User: The target is a CENP-V/GFA domain-containing protein from Pseudomonadota.

Target sequence: MYQGSCLCGAVTIEVHGGIESIIHCHCSKCRKSSGTAYATNGFVRKAGLIIKTGEEQMGCYETAPGKKRHFCKVCASPIFSSNNASPELLRLRLGILDADILEKPISHNFVSSRANWDDLDAQLPRYDEHEPGRAVKK

Starting minibinder: QTEEQRREKRERQRLVREYRRRYNRLRRLFASSSTIPSLEEIEREITYVNNRVWDLSDHADDNDPDAVRLLQEVSRLRQQIEEELARLRNQ

Predicted structure:
């Protein structure tokens, strides 16, 4: 069982029954919908996803008939996608989960559509927090 | 409208055709399978196909009925297999 929330905490969820087919999708729609270089998504059974609090704060955007992207109306965090053609599954945005999970990604998809700035540059420094000097002046 | 969007569409169409062929094979295998181990193998394969087509249909243009139709067919078959497994396990 995993727990997660949107950025502001208005929507909280539990995930039961595990996460399947975790992928990194680089297609243009995934980049636009997440505002990221790629989206990391996993399948969960609808019966295994519990919206603990804040269901009334959920909004949706219907991208096509029967296809919806669900998000927190307060902070805009994307939560999951749904599709009426296969309604027993939801496509969860893994970034909202609070802790580490056991399941691993299986692939990068649509890599031919990746953003030209999405490579992790091995030469760029990595910091646990902000880069040095950010909070210097008042 | 962009070249990137056209490439994505062509790749989706190719993959939809590939997964339709896999779906047709799995449907025939299900029709001739009666044991729990064989049905469990078919269930794993149809679940993989379902998940892949789900993602393809989620990214399709509003007017890509082939991916949506295939997802409906795959999802229905997957449910039938799960129901048959549940029935056999309860005997």
């Amino acid at each position: 069982m995993y727990q997660g929330s949107c950025l502001c905490g208005a929507v909280t969820i539990e995930v039961h029954g595990g996460i399947e087919s975790i992928i990194h999708c680089h297609c243009s729609k995934c980049r636009k919908s997440s505002g990221t270089a790629y989206a990391t998504n996993g399948f969960v059974r609808k019966a295994g996803l519990i919206i603990k609090t804040g269901e009334e704060q959920m909004g949706c955007y219907e991208t096509a008939p029967g296809k919806k992207r669900h998000f927190c109306k307060v902070c805009a965090s994307p939560i999951f996608s749904s599709n009426n053609a296969s309604p027993e599954l939801l496509r969860l945005r893994l970034g909202i989960l609070d802790a580490d999970i056991l399941e691993k990604p299986i692939s990068h998809n649509f890599v031919s559509s990746r953003a030209n700035w999405d490579d992790l540059d091995a030469q760029l420094p990595r910091y646990d927090e902000h880069e040095p000097g950010r909070a210097v002046k008042k | 409208q962009t070249e990137e969007q056209r490439r994505e569409k062509r790749e989706r169409q190719r993959l939809v055709r590939e997964y339709r062929r896999r779906y047709n094979r799995l449907r025939r295998l299900f029709a001739s399978s009666s044991t729990i181990p064989s049905l469990e193998e078919i269930e794993r394969e149809i679940t993989y196909v379902n998940n892949r087509v789900w993602d393809l249909s989620d990214h399709a243009d509003d007017n890509d009925p082939d991916a949506v139709r295939l997802l409906q067919e795959v999802s229905r078959l997957r449910q039938q297999i799960e129901e048959e497994l549940a029935r056999l396990r309860n005997q």

Expert: All structures here are computed, and so is every verdict on whether a change strengthens, weakens or maintains binding.

User: The first step is L71Y. In the binder's third helix, L71 packs against target A85 and S86. What happens?

Expert: Predicted affinity falls, and no reliable bound structure emerges. Tyrosine may be too bulky for this spot. The starting design remains the template for further substitutions.

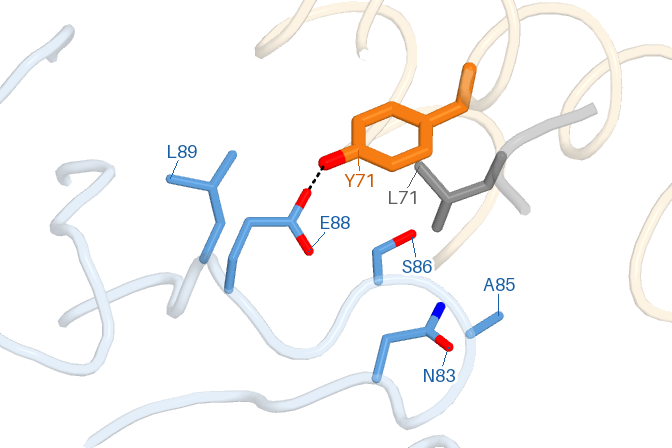
L71Y beside target A85 and S86, with the old side chain gray, the new one orange and target residues blue. In every panel, a dashed line is a polar contact in that particular model; some don't hold up in repeat predictions, and the text doesn't count them.

User: And S57H, in helix 2? The serine hydrogen-bonds to target N83 and, through its backbone, to K67.

Expert: Predicted affinity rises, making this the template. Histidine gives up the N83 bond but keeps the backbone bond and packs against target K67. That packing may help, as may a new salt bridge from binder D58 to target R91.

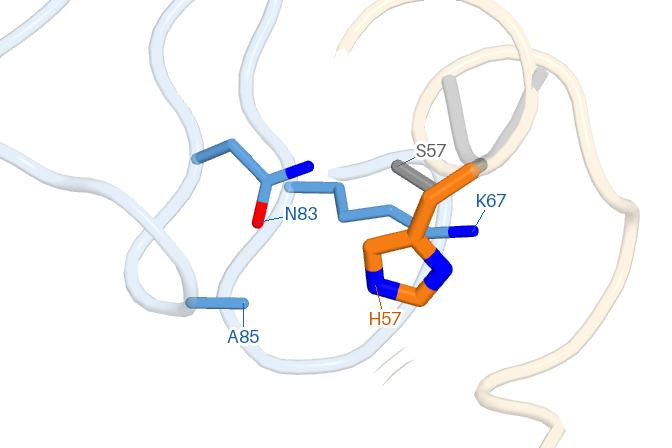
S57H with target K67, N83 and A85.

User: What about Y48W+N50H+N51H+H57A, all in helix 2? On the target, Y48 touches I106, N50 grazes S86, E88 and L89, N51 contacts E20, S21 and F43, and H57 holds K67.

Expert: Predicted affinity rises, and all four carry forward. H50 hydrogen-bonds to target S86 and packs on L89, while H51 keeps asparagine's contacts and adds packing on E20. W48 has no lasting contact, and A57 keeps only its backbone bond. Histidine's ability to both pack and hydrogen-bond may explain the gain, though no substitution is isolated.

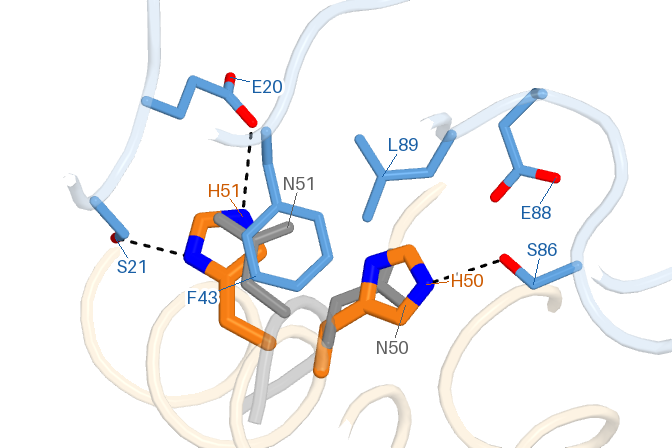
N50H and N51H with target E20, S21, F43, S86 and L89.

User: Next is L15M+H50Y+Q72N+R78G. L15 has no regular partner, H50 meets target S86 and L89, and Q72 rests on target A85. R78, in helix 3, pairs with target E20 near the like-charged R45.

Expert: Predicted affinity falls sharply, with no dependable complex, so the template stays. Glycine removes a salt bridge and tends to loosen helices, and tyrosine may not fit histidine's place, but the causes cannot be separated.

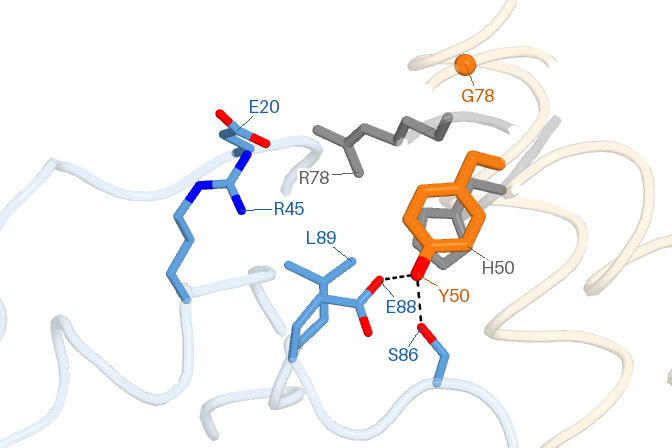
H50Y and R78G with target E20, R45, S86 and L89.

User: How does H50Y+H51Y+D61Q+N63Y fare? The histidines cover target S86, L89, E20, S21 and F43. In the following binder loop, D61 pairs with target K29 and N63 bonds to the backbone of target P65.

Expert: The result is a large fall in predicted affinity and an uncertain binding mode. Larger rings may crowd the histidine sites, and glutamine lacks the charge for K29. H50Y recurs here, but never appears alone. The template stands.

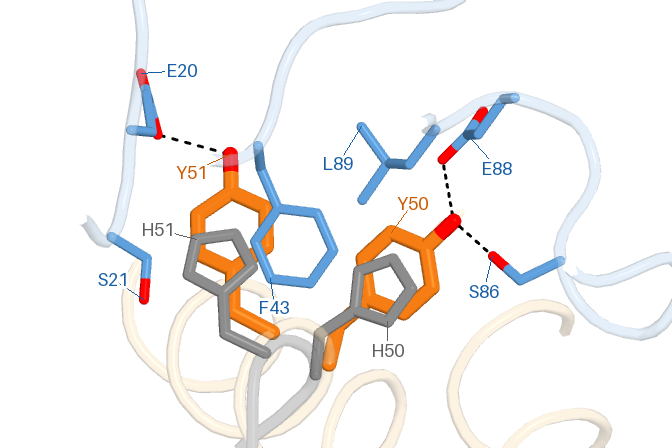
H50Y and H51Y with target E20, S21, F43, S86 and L89.

User: Take L15Y+D55G+A57S+L71G. L15 lacks a steady partner, D55 forms a salt bridge with target R91, A57's backbone holds target K67, and L71 lies on target A85 and S86.

Expert: Predicted affinity falls steeply, so none is kept. No trustworthy placement is found. The glycines plausibly cost a charge pair, packing and helix stability together.

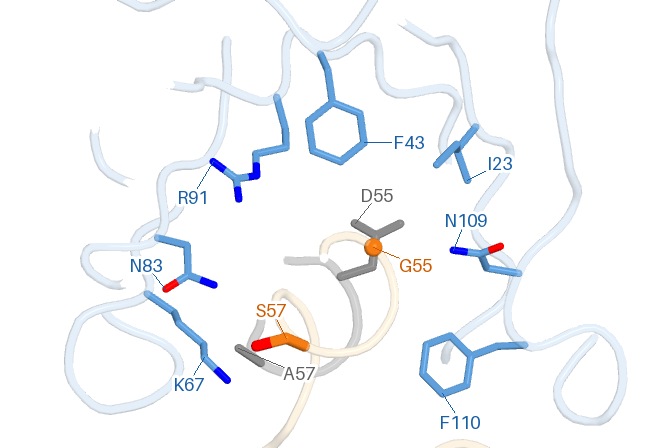
D55G and A57S with target F43, K67, N83 and R91.

User: What does Q72E do? This helix 3 glutamine packs on target A85.

Expert: Predicted affinity holds about level, and the template keeps Q72. The similarly shaped glutamate still packs on A85, suggesting that the contact is indifferent to this added charge.

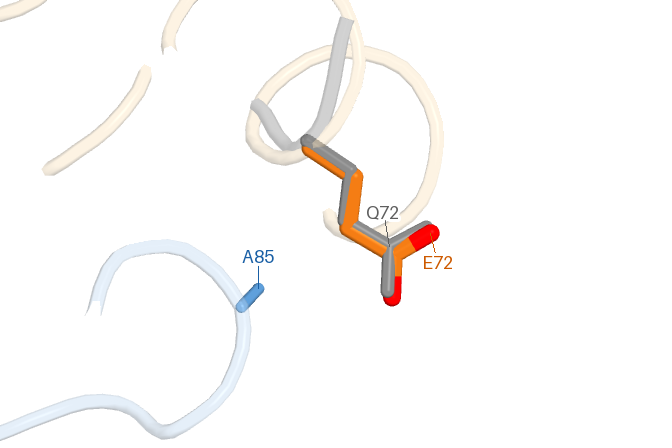
Q72E beside target A85.

User: And R78I? The arginine bridges to target E20 while sitting close to target R45.

Expert: Predicted affinity falls, so R78 stays. Isoleucine makes no lasting contact, and binder H51 also loses its bond to target E20. The long, positive side chain seems worth having despite the nearby like charge.

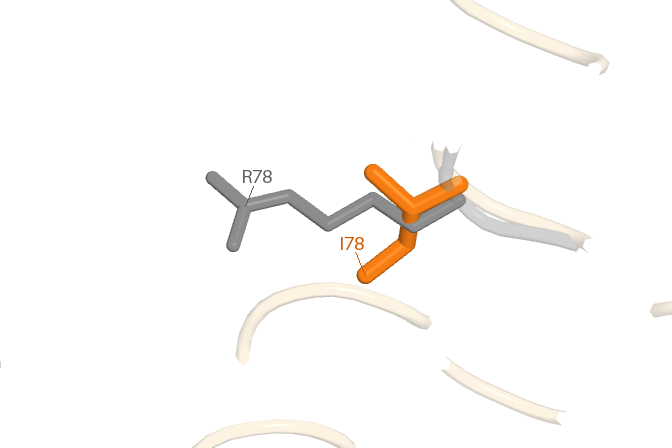
R78I, with the old binder laid onto the new pose and no target residue close enough to draw.

User: Consider R7E+L56Y+A57K+H59L. R7, in helix 1, bonds to target S112. In helix 2, L56 touches target F110, A57 bonds to target K67, and H59 packs on target C27 and F110.

Expert: Predicted affinity falls a long way, and the template is unchanged. The binder finds no convincing position. Lysine might repel target K67, and the packing around F110 might be disturbed.

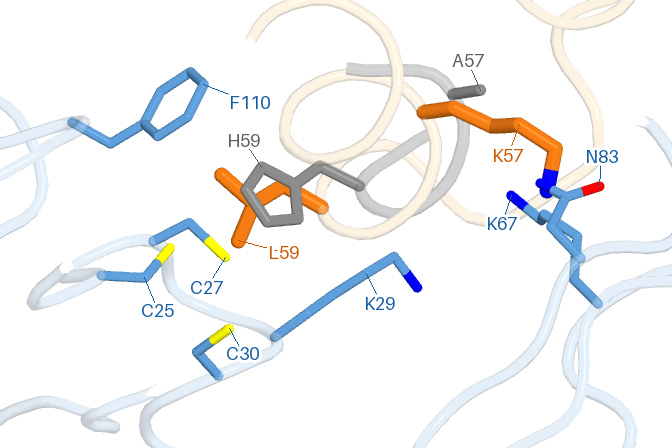
H59L and A57K, laid onto the earlier design's pose, with target C27, K67 and F110.

User: What of D62N+N63K+E82A? Loop residues D62 and N63 hydrogen-bond to target K67 and P65, and E82 in helix 3 pairs with target R45.

Expert: Predicted affinity falls, and these are dropped. N62 only brushes target A64 and P65, K63 and A82 make no steady contact, and binder D61 loses target K29. Making the binder more positive probably suits these basic patches poorly.

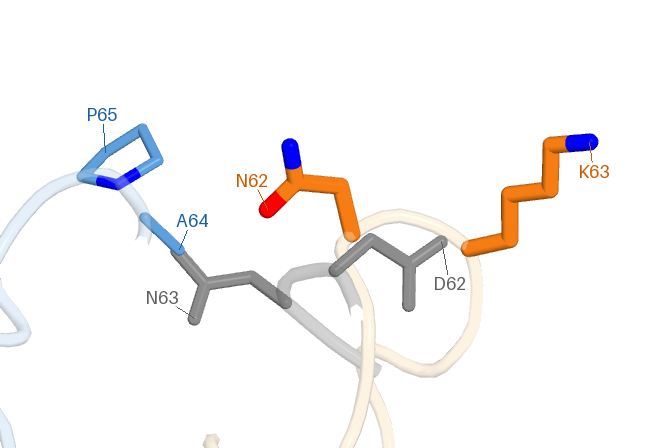
D62N and N63K near target A64 and P65, with the old binder laid onto the new pose.

User: Now E11N+R22E+A67L. E11 in helix 1 hydrogen-bonds to target S112, while binder R22 and A67 have no regular target partner.

Expert: Predicted affinity rises, and this becomes the template. None of the new residues steadily touches the target, though binder W54 shifts its hydrogen bond from target L89's backbone to S86's. The contacts do not explain the gain.

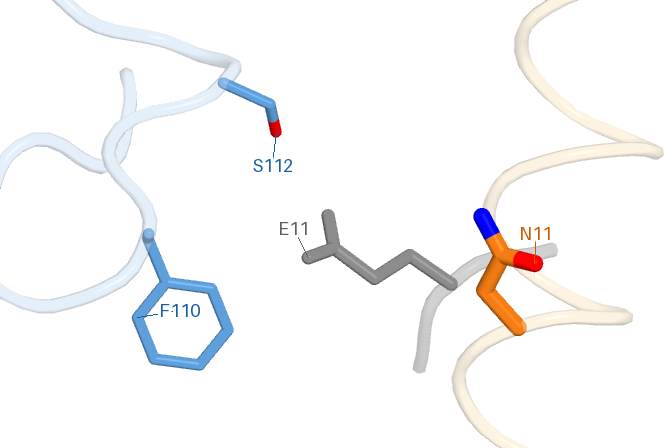
E11N near target F110 and S112.

User: How about R52E+D58Y+L71A? In helix 2, R52 skims target I106 and S107, and D58 pairs with target R69. L71 packs on target A85 and S86.

Expert: There is a steep fall in predicted affinity, leaving the template in place. Y58 packs on target K67, R69, S81 and N83 and hydrogen-bonds to R69 and S81, but the salt bridge is gone. E52 has no steady partner, and A71 hardly reaches target A85. The added contacts apparently cannot offset the lost charge pair and leucine packing.

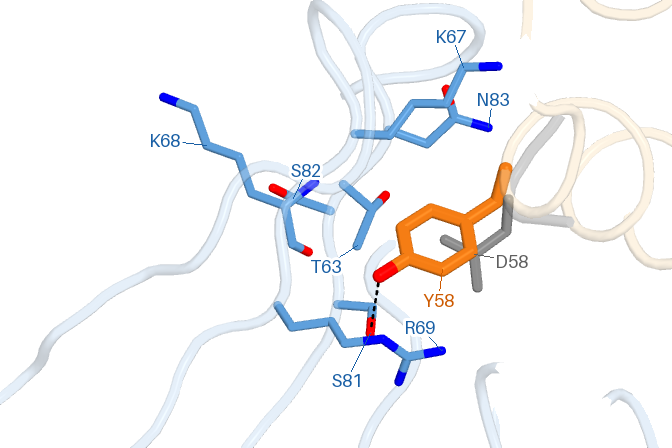
D58Y with target K67, R69, S81 and N83.

User: What does L71S do alone to that contact with target A85 and S86?

Expert: Predicted affinity falls, so leucine stays. Serine only grazes A85. Since tyrosine also does worse, the site seems to favor a medium-sized hydrophobic side chain.

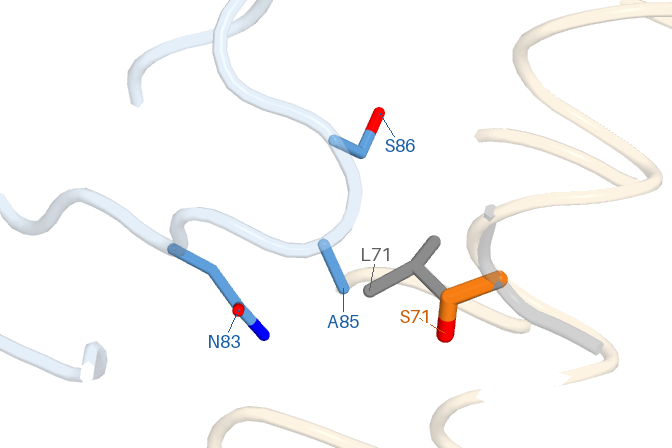
L71S with target N83, A85 and S86.

User: And D55E+Q72N+R78E? D55 contacts target F43 and R91, Q72 touches target A85, and R78 pairs with target E20.

Expert: Predicted affinity falls, and the template is retained. E55 keeps target R91 and reaches H130 but leaves F43, while N72 still touches A85. E78 swaps target E20 for R45 and lies near the like-charged E88. Losing the E20 bridge is a plausible cause, consistent with R78I.

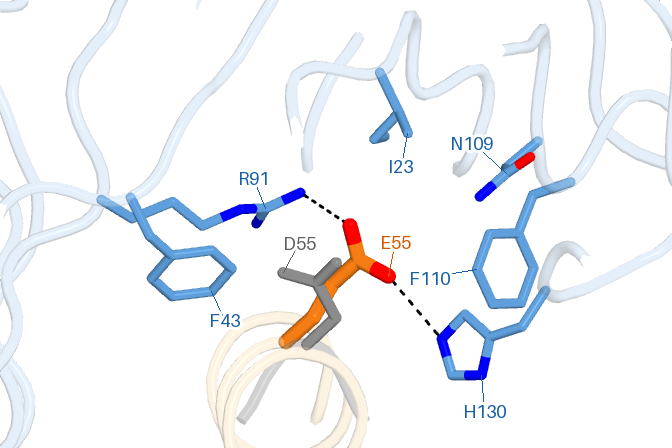
D55E with target F43, R91 and H130.

User: What happens with R52S+W54M+A60L+N63Y? R52 skims target I106 and S107. W54, in helix 2, packs on target F43, S81, S82, N83, L89 and R91 and bonds to S86's backbone. Loop residues A60 and N63 bond to target K67 and P65.

Expert: Predicted affinity falls heavily, and none carries forward. M54 retains only target F43 and L89. S52 has no lasting contact, Y63 merely brushes P65, and L60 adds a backbone bond to target K29. Binder D58 and D62 lose target R69 and K67. Removing tryptophan's broad ring is the likeliest cause, though it is not isolated.

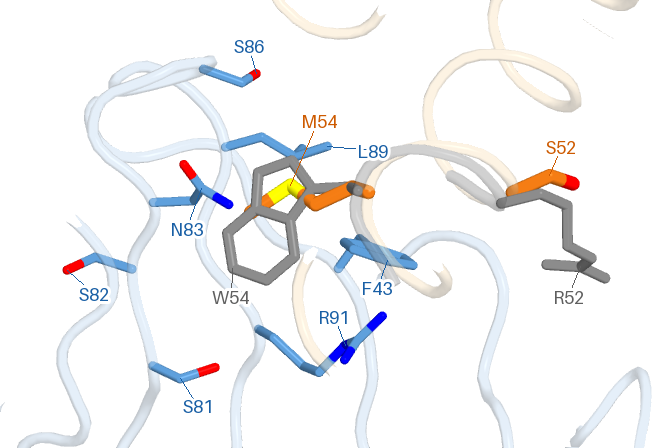
W54M and R52S with target F43, S81, N83, L89 and R91.

User: And A57D, where alanine offers just a backbone bond to target K67?

Expert: Predicted affinity is essentially unchanged, so A57 stays. Aspartate keeps that bond, adds packing and a salt bridge with K67, and hydrogen-bonds to target N83. The cost of stripping water from its charge may cancel these gains.

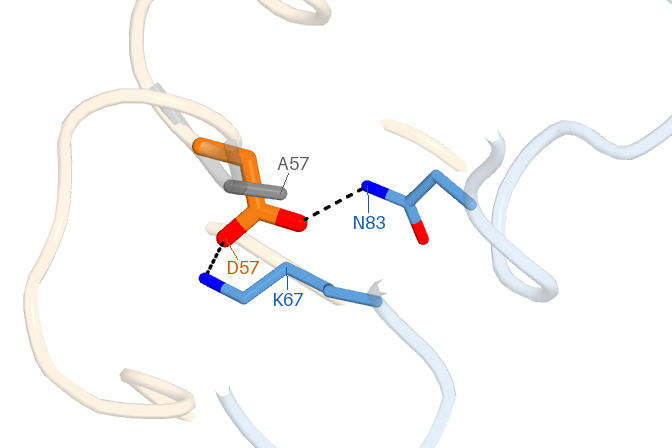
A57D with target K67 and N83.

User: Which design is best overall, and what does this target want?

Expert: The best carries E11N+R22E+Y48W+N50H+N51H+S57A+A67L, with a confidently modelled interface and predicted affinity far above the start.

Final sequence: QTEEQRREKRNRQRLVREYRREYNRLRRLFASSSTIPSLEEIEREITWVHHRVWDLADHADDNDPDLVRLLQEVSRLRQQIEEELARLRNQ

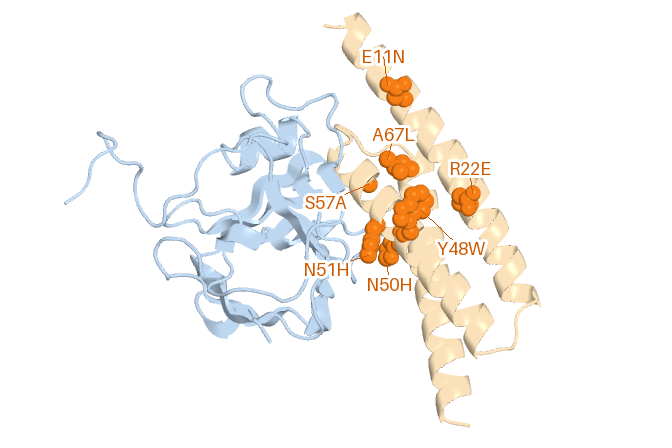
The final complex, with the target pale blue, the binder pale orange and side chains that differ from the start as orange spheres.

The predictions favor a broad aromatic at binder position 54, lying across target F43, S81 to N83, L89 and R91. Beside it, they favor histidines at 50 and 51, packing and hydrogen-bonding around target S86, L89, E20 and S21. Acidic D55, D58, D61 and E82 meet target R91, R69, K29 and R45, while binder H59 covers target C25, C27 and F110. These preferences rest on grouped substitutions.

Single substitutions give firmer support for leucine at 71 against target A85 and S86, and for arginine at 78 facing target E20. Position 57 keeps its backbone bond to target K67 with several side chains, and 72 accepts glutamine or glutamate.

The predictions argue against a small or bulky residue at 71 and against removing R78. More tentatively, they disfavor shrinking W54, tyrosine at 50 or 51, helix glycines and loss of the acidic residues.